Designing a minibinder against an ArsR family transcriptional regulator

The target is an ArsR family transcriptional regulator from an Anaerolineae bacterium.

Target sequence: MAVQCVRSKVEAPSLTSDLSRLAEWLRVLGEPSRLQIFQLLMQGTYCNCELGKVLSMAPNLISHHLRVLREAGLITAERDPRDARWVYYSINRQALEALHHACGELFDPRRLGERRPACGPRNGDQNG

Starting binder sequence: SELEELIDRFLDGEIGQFDFYEAVDDYIIDLLGGPKASDEAYKKAAEKVHEYFQRKKEERKRRQ

Modelled complex:
């Protein structure tokens, strides 16, 4: 008795620009150290050395993670106006709002559907 | 080496902390073959570079 899968009529969702951006943000934040840095920055502004001390990380590793977060648009960096050797990091509010909205839409439990699979044992092959 | 020169310039005060660590980041990315290297590969390389930096810093202190 062969099990046959009914051909699915569901088309793959197209990858919109918003979904692509969310996927990149989730990839970036999926690294535990970057997620911890992001969590700290939700409190306010930090410099590299403060983050390194709190997280017990070498400064070059912290700087790398900050660069990855910055290049993804999730945080901003600002040089000290009096001494440009100092750089301060803060959450990009616009990106935070977009991330919050996208996650709220994608992961909303109220959107969970009741679709059932189109495949499975054939009904006429057994007492049903 | 390129890394030794960066360290010397930083410890001599010729470049600041932000610019130094940006340059170190570029060095590690190049060592790993580009920006697509895994986070784990980067972390391992960064740990070795940090250990090297600490050793050179201590060696300079003892020479002075």
């Amino acid at each position: 008795m062969a099990v046959q899968c009914v051909r699915s009529k569901v088309e793959a969702p197209s990858l919109t620009s918003d979904l692509s951006r969310l996927a990149e943000w989730l990839r970036v934040l999926g690294e535990p150290s970057r997620l911890q840095i992001f969590q700290l920055l939700m409190q306010g502004t930090y410099c590299n050395c403060e983050l390194g001390k709190v997280l017990s990380m070498a400064p070059n590793l912290i700087s790398h993670h900050l660069r990855v977060l910055r290049e993804a648009g999730l945080i901003t960096a600002e040089r000290d106006p009096r001494d440009a050797r100092w750089v301060y990091y803060s959450i990009n509010r616009q990106a935070l709002e977009a991330l919050h909205h996208a996650c709220g839409e994608l992961f909303d439990p109220r959107r969970l559907g009741e679709r059932r699979p189109a495949c499975g044992p054939r009904n006429g092959d057994q007492n049903g | 080496s390129e890394l030794e020169e960066l360290i010397d310039r930083f410890l001599d005060g010729e470049i600041g902390q932000f610019d130094f660590y940006e340059a170190v980041d570029d060095y590690i990315i190049d060592l790993l073959g580009g920006p697509k290297a895994s986070d784990e590969a980067y972390k391992k390389a960064a740990e070795k570079v940090h250990e090297y930096f600490q050793r050179k810093k201590e060696e300079r202190k003892r020479r002075q």

Every structure and every change in binding described here is a computed prediction, not a measurement.

1. The Q17→E variant is predicted to keep about the affinity of the starting design, which serves as the first baseline. Binder Q17, in helix 2, only grazes target R85, and glutamate does the same. A negative charge near an arginine could be useful, but no salt bridge forms here. The baseline is unchanged.

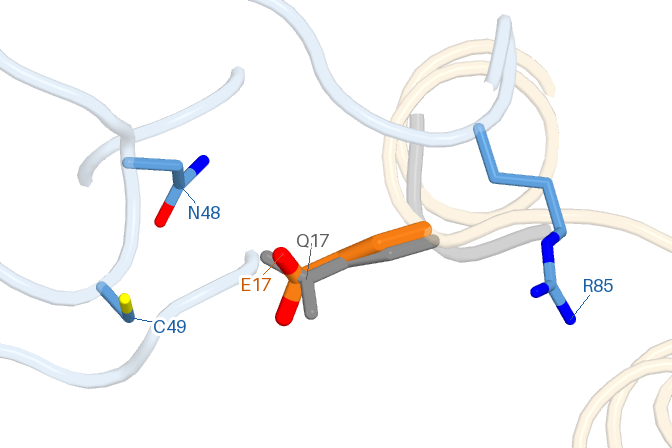
Q17→E near target N48, C49 and R85, with the old side chain in gray, the new one in orange and the target residues in blue. Here and below, any dashes link polar atoms that lie close in one sampled model; only those that persist from model to model count as bonds in the text.

2. Given E22→N + A46→P, predicted binding drops sharply. Binder E22, in helix 2, forms salt bridges with target R67 and R70, and A46, in helix 3, makes a backbone hydrogen bond to target N60. The variant cannot be placed reliably on the target. Asparagine removes a charge and proline tends to disrupt a helix, so either could be responsible. Neither is kept.

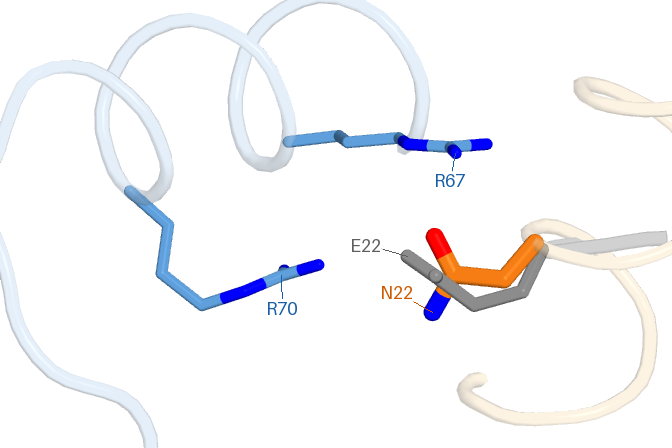
E22→N with target R67 and R70.

3. For G16→S + E22→D, the prediction is a setback. Binder G16 lies in a loop at the edge of target R85, while E22 engages the R67 and R70 pair. Again no dependable bound arrangement emerges. Aspartate keeps the negative charge but is one methylene shorter and may not reach both arginines, although this variant alone cannot separate the two substitutions. Both are discarded.

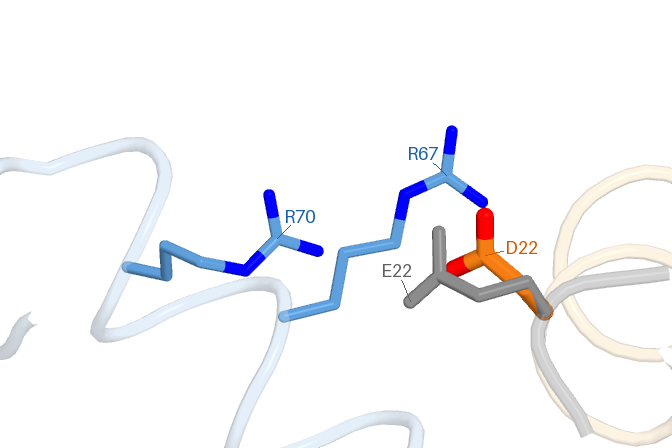
E22→D with target R67 and R70.

4. With Q17→E + P35→K, the modelled interface is likely better than that of the baseline. Binder P35, in the loop before helix 3, has no lasting contact with the target, whereas lysine there forms a salt bridge with target E71. E17 loses even the faint contact with target R85. Since Q17→E alone is neutral in variant 1, the new charge pair is the probable source of the gain. Both substitutions enter the baseline.

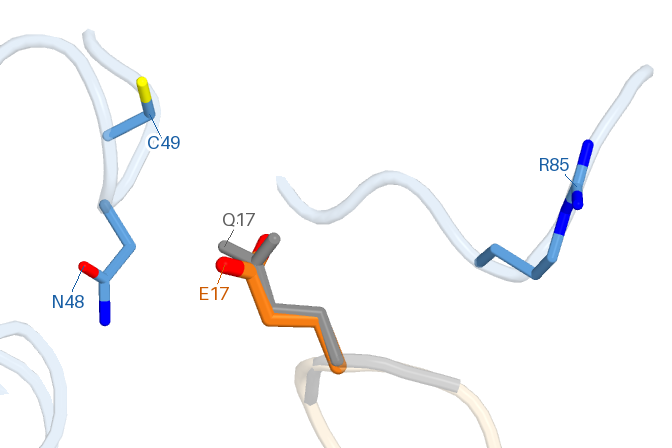
Q17→E near target N48, C49 and R85.

5. In the H50→Q variant, predicted binding is diminished. Binder H50, in helix 3, rests against A58 in a target loop, and glutamine keeps that contact, so the contacts do not explain the loss. The flat, rigid imidazole ring may cover this small surface better than a flexible amide does. H50 stays.

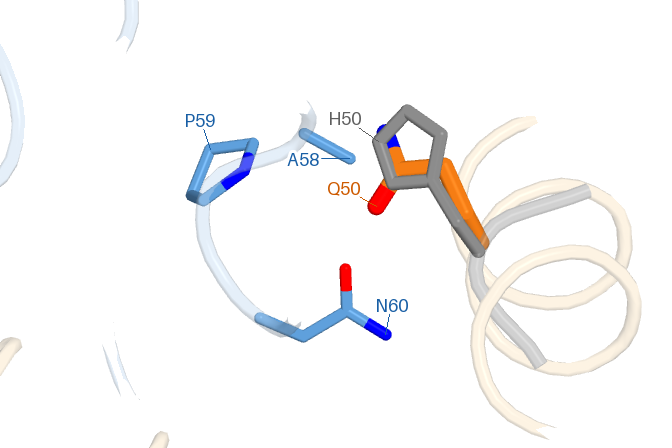
H50→Q with target A58, P59 and N60.

6. G16→S is predicted to leave binding neither tighter nor looser than the baseline. The binder loop trades a glancing contact with target R85 for an equally faint one with target R79, and the substitution is not adopted. Its neutrality suggests that E22→D causes the loss in variant 3, though the baselines differ.

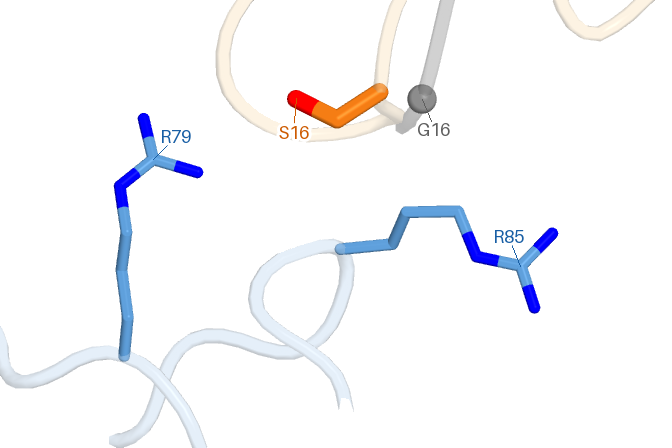
G16→S near target R79 and R85.

7. The G16→S + H50→Q variant is expected to lose affinity for the target. Binder S16 makes no persistent contact, and Q50 only brushes target A58 and N60, where histidine sits firmly against A58. Variants 5 and 6 test each substitution alone on this baseline, and they point to the loss of histidine as the cause. The pair is set aside.

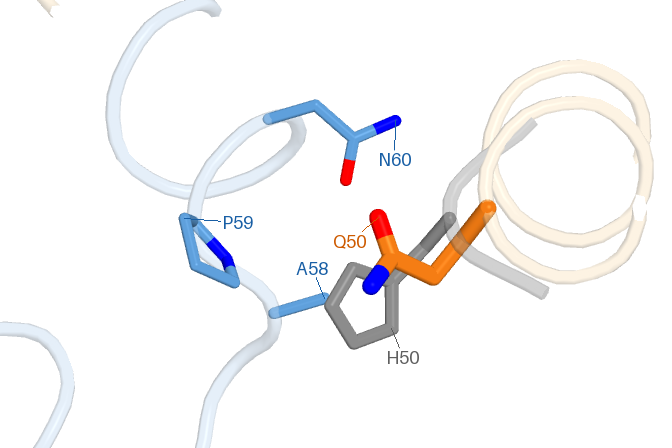
H50→Q with target A58, P59 and N60.

8. Given E22→S, computed binding drops. Binder E22 lies along target R67, shares a hydrogen bond with it involving the backbone, and pairs its charge with both R67 and R70. Serine, short and neutral, merely skims target S63 and R67. Together with the asparagine and aspartate variants, this suggests that the position needs both the charge and the reach of glutamate. E22 is retained.

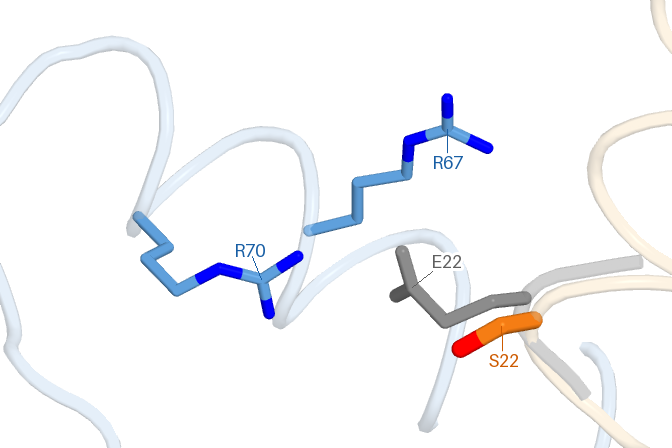
E22→S with target R67 and R70.

9. V49→I + H50→Q amounts to a predicted setback. Both positions are in binder helix 3. Valine lightly touches target N60, but the larger isoleucine holds no contact, and Q50 leaves target A58 and only grazes N60. Elsewhere, binder D39 comes close to the like charge of target E31. H50→Q is already unfavorable alone, so the effect of isoleucine is unclear. Neither is carried forward.

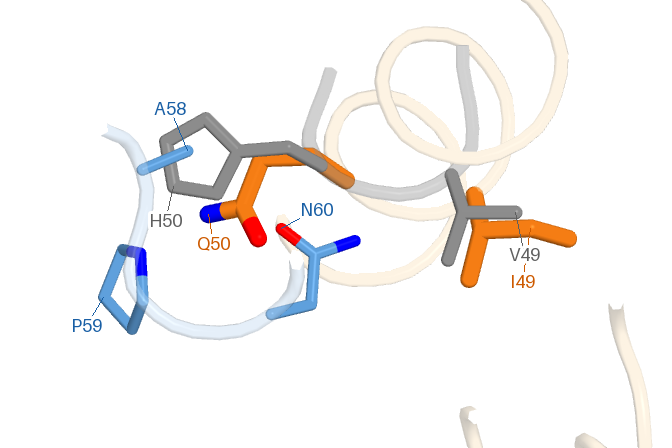
V49→I + H50→Q with target A58, P59 and N60.

10. With D26→P, the modelled interface is likely far worse than that of the baseline. Binder D26 forms a salt bridge with target R67, and proline makes no stable contact. The damage spreads along helix 2: E22 loses its hydrogen bond to R67, and D25 loses its hydrogen bond and packing with target H64. New contacts from binder G13, D39 and K43 to target R85, H64 and L61, respectively, do not compensate. Proline lacks a backbone NH and probably distorts the helix as well as removing a charge. D26 stays.

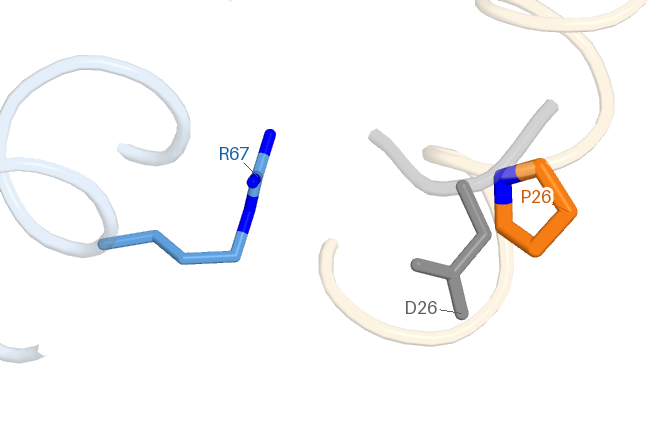
D26→P with target R67.

11. In the F18→V variant, predicted binding is diminished. The ring of binder F18, in helix 2, lies against target R70 and the strand residues R79 and V87. Valine reaches only V87, and binder E22 also loses its salt bridge with target R67. This patch, formed by a valine and the stems of two arginines, appears to need a broad hydrophobic side chain. The baseline keeps F18.

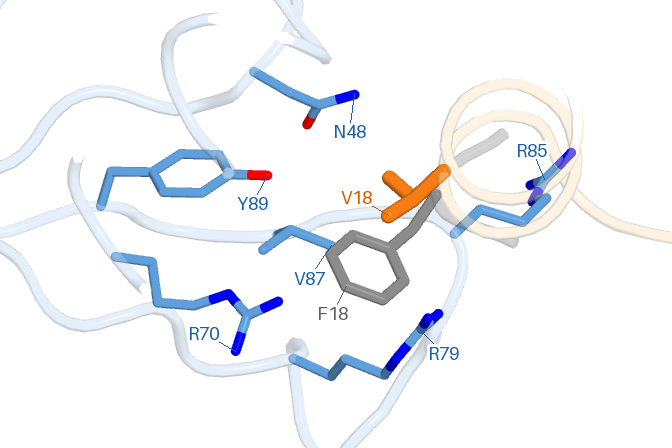
F18→V with target R70, R79 and V87 among the surrounding residues.

12. K43→L is predicted to make binding much looser than the baseline. Binder K43, in helix 3, makes only marginal contact with target L61. Leucine packs against L61, an apparently sensible hydrophobic match, while binder D39 loses its packing with target E31. These changes hardly account for so large a loss. One possibility is that the lysine offsets negative charge around D39 and E31. K43 is retained.

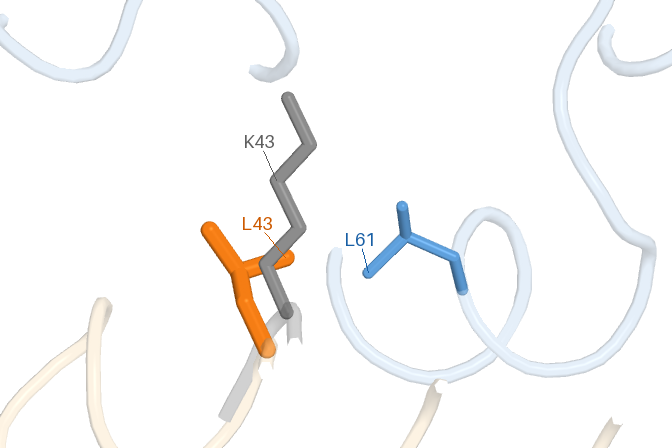
K43→L with target L61.

13. The Y42→S variant is expected to lose affinity for the target. Binder Y42, in helix 3, covers target L61 and H64, whereas serine gives up L61 and scarcely reaches H64. Binder K35 also ends up near the like charge of target R67. The simplest reading is that a small polar group cannot replace the packing surface of an aromatic ring. Y42 stays.

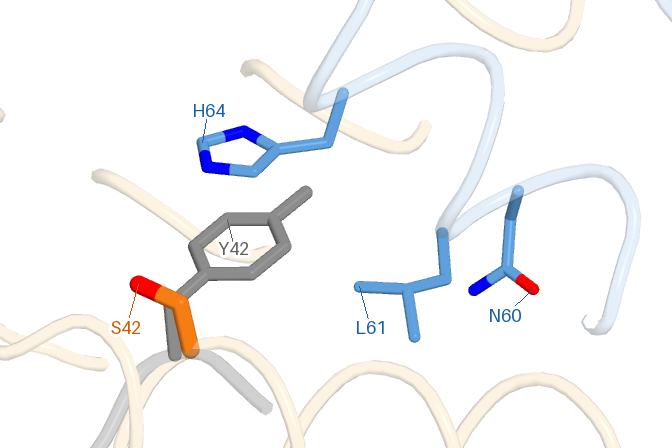
Y42→S with target N60, L61 and H64.

14. Given Y21→S, predicted binding falls steeply. Binder Y21, in helix 2, spreads across P59, N60 and S63 of a target helix, and serine keeps only a trace of each contact. Binder A46 also loses its backbone hydrogen bond to N60, and binder D39 approaches the like charge of target E31. The ring therefore seems both to supply packing and to help seat helix 3. The substitution is discarded.

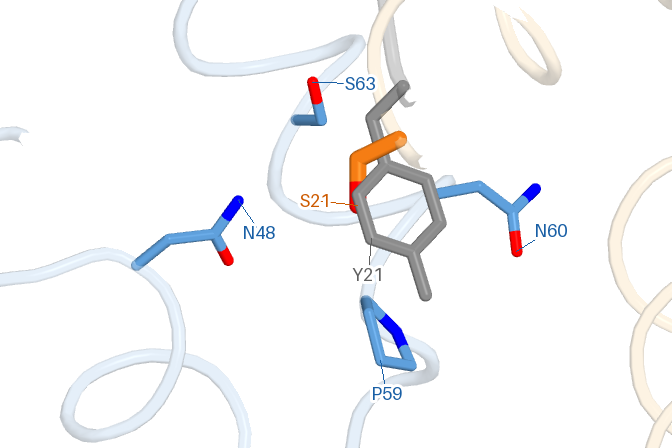
Y21→S with target P59, N60 and S63.

15. For V24→Q, the prediction is an improvement. Binder V24, in helix 2, sits just at the edge of target N60 and has no polar side-chain group to offer it. Glutamine is longer and forms a hydrogen bond with N60. An amide can both donate and accept hydrogen bonds, which makes it a natural partner for asparagine and plausibly explains the gain. Q24 joins the baseline.

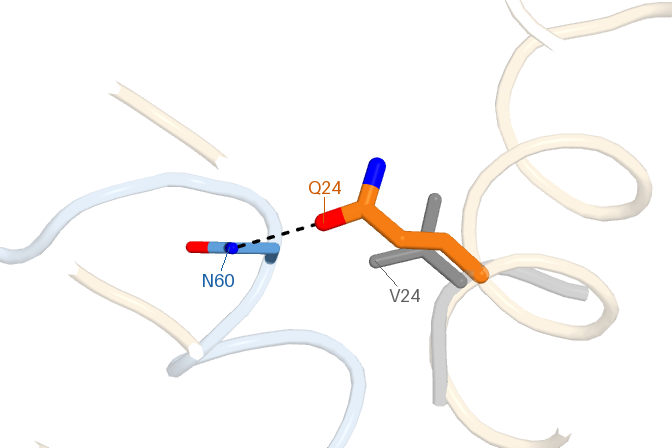
V24→Q with target N60.

16. With D25→T, the modelled interface is likely worse than that of the baseline. Binder D25, in helix 2, serves two target residues: it nestles against and hydrogen bonds to H64, and it forms a salt bridge with R67. Threonine only leans on R67. Its neutral hydroxyl apparently cannot stand in for a carboxylate between histidine and arginine. D25 is retained.

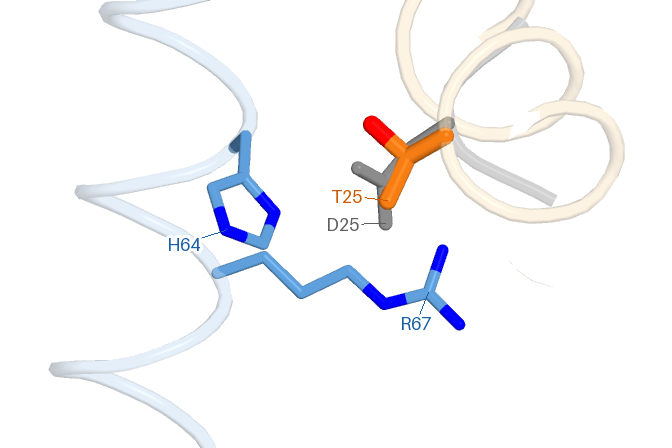
D25→T with target H64 and R67.

17. In the G16→S variant, now made on the baseline containing Q24, predicted binding is enhanced. Neither glycine nor serine at this binder loop position holds a contact with the target, so the contacts offer no explanation. Serine might restrict the flexibility of the loop, but the same substitution is neutral in variant 6, and any benefit may depend on the rest of the sequence. S16 is carried forward.

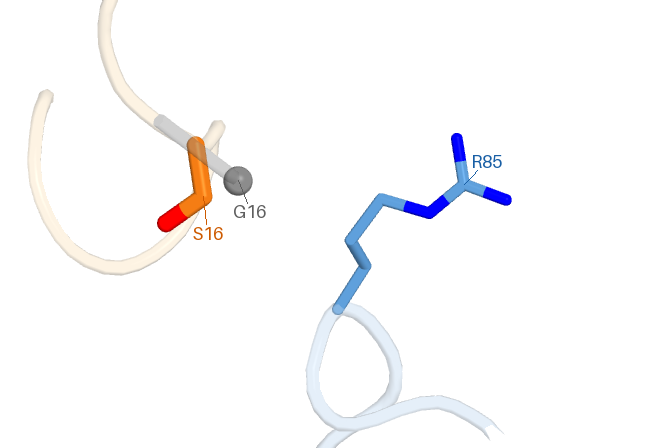
G16→S near target R85.

18. Y42→E is predicted to give a much looser binder than the baseline. Glutamate in binder helix 3 still lies against target H64 and adds a hydrogen bond to it, and binder H50 gains packing with target N60. However, the tyrosine's contact with target L61 disappears, as it does with serine. A new hydrogen bond seems poor compensation for uncovering this leucine and placing a charge nearby. The baseline keeps Y42.

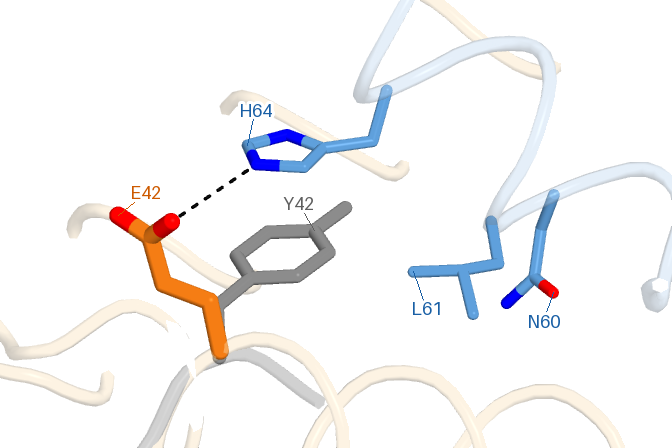
Y42→E with target N60, L61 and H64.

19. The A46→V variant is expected to lose much of its affinity for the target. Valine in binder helix 3 preserves the backbone hydrogen bond to target N60 and adds packing with N60 and target L61. Binder D25 and H50 also gain packing, with target R67 and N60 respectively, but binder Y42 loses its hold on L61. The branched side chain may crowd a close-fitting spot and displace the tyrosine, so additional contacts need not mean a better fit. A46 stays.

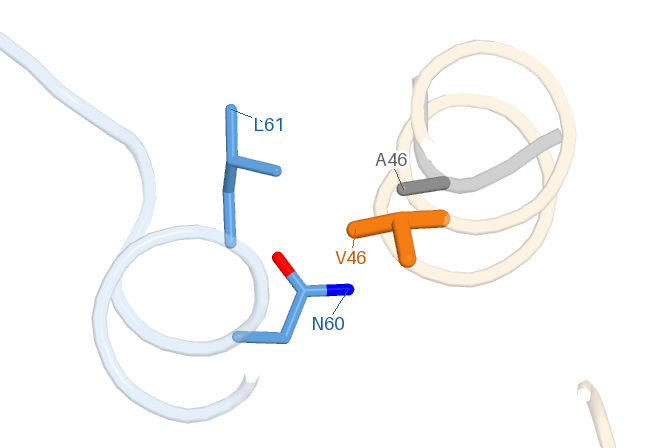
A46→V with target N60 and L61.

The best design overall carries G16→S + Q17→E + V24→Q + P35→K. It is predicted to bind far better than the starting design, and its interface is modelled with confidence.

Final binder sequence: SELEELIDRFLDGEISEFDFYEAQDDYIIDLLGGKKASDEAYKKAAEKVHEYFQRKKEERKRRQ

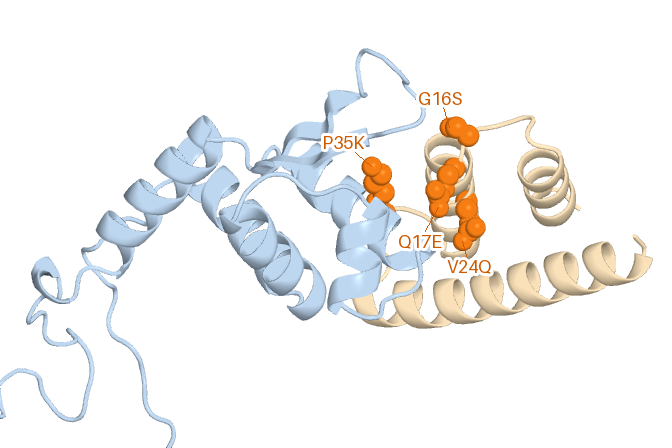
The final complex, with the target in pale blue, the binder in pale orange and the side chains that differ from the start as orange spheres.

Against this target, the predictions favor an acidic face on binder helix 2. E22 pairs with target R67 and R70 and appears to need the full length of glutamate, D25 links target H64 and R67, and D26 adds another salt bridge to R67. Binder K35 supplies the opposite charge for target E71. Binder D19 and D39 pair with target R79 and R34, although neither position is tested by substitution.

The predictions also favor rings over the target's packing surfaces: binder F18 on target R79 and V87, Y21 on P59, N60 and S63, Y42 on L61 and H64, and H50 on A58. Target N60 is best served by a hydrogen-bonding glutamine at binder position 24 and a small alanine at 46, whose backbone bonds to it. Lysine is preferred to leucine at binder position 43, and serine at 16 helps in one background, both for reasons the contacts leave open.

The changes to avoid, according to the models, are shortening or neutralizing the acids that face target R67, replacing the rings with smaller or flexible side chains, introducing proline into the binding helices, and adding hydrophobic bulk at binder positions 43 and 46. The predicted gains that can be explained come from giving target E71 and N60 a complementary polar partner, at positions that previously make little or no contact.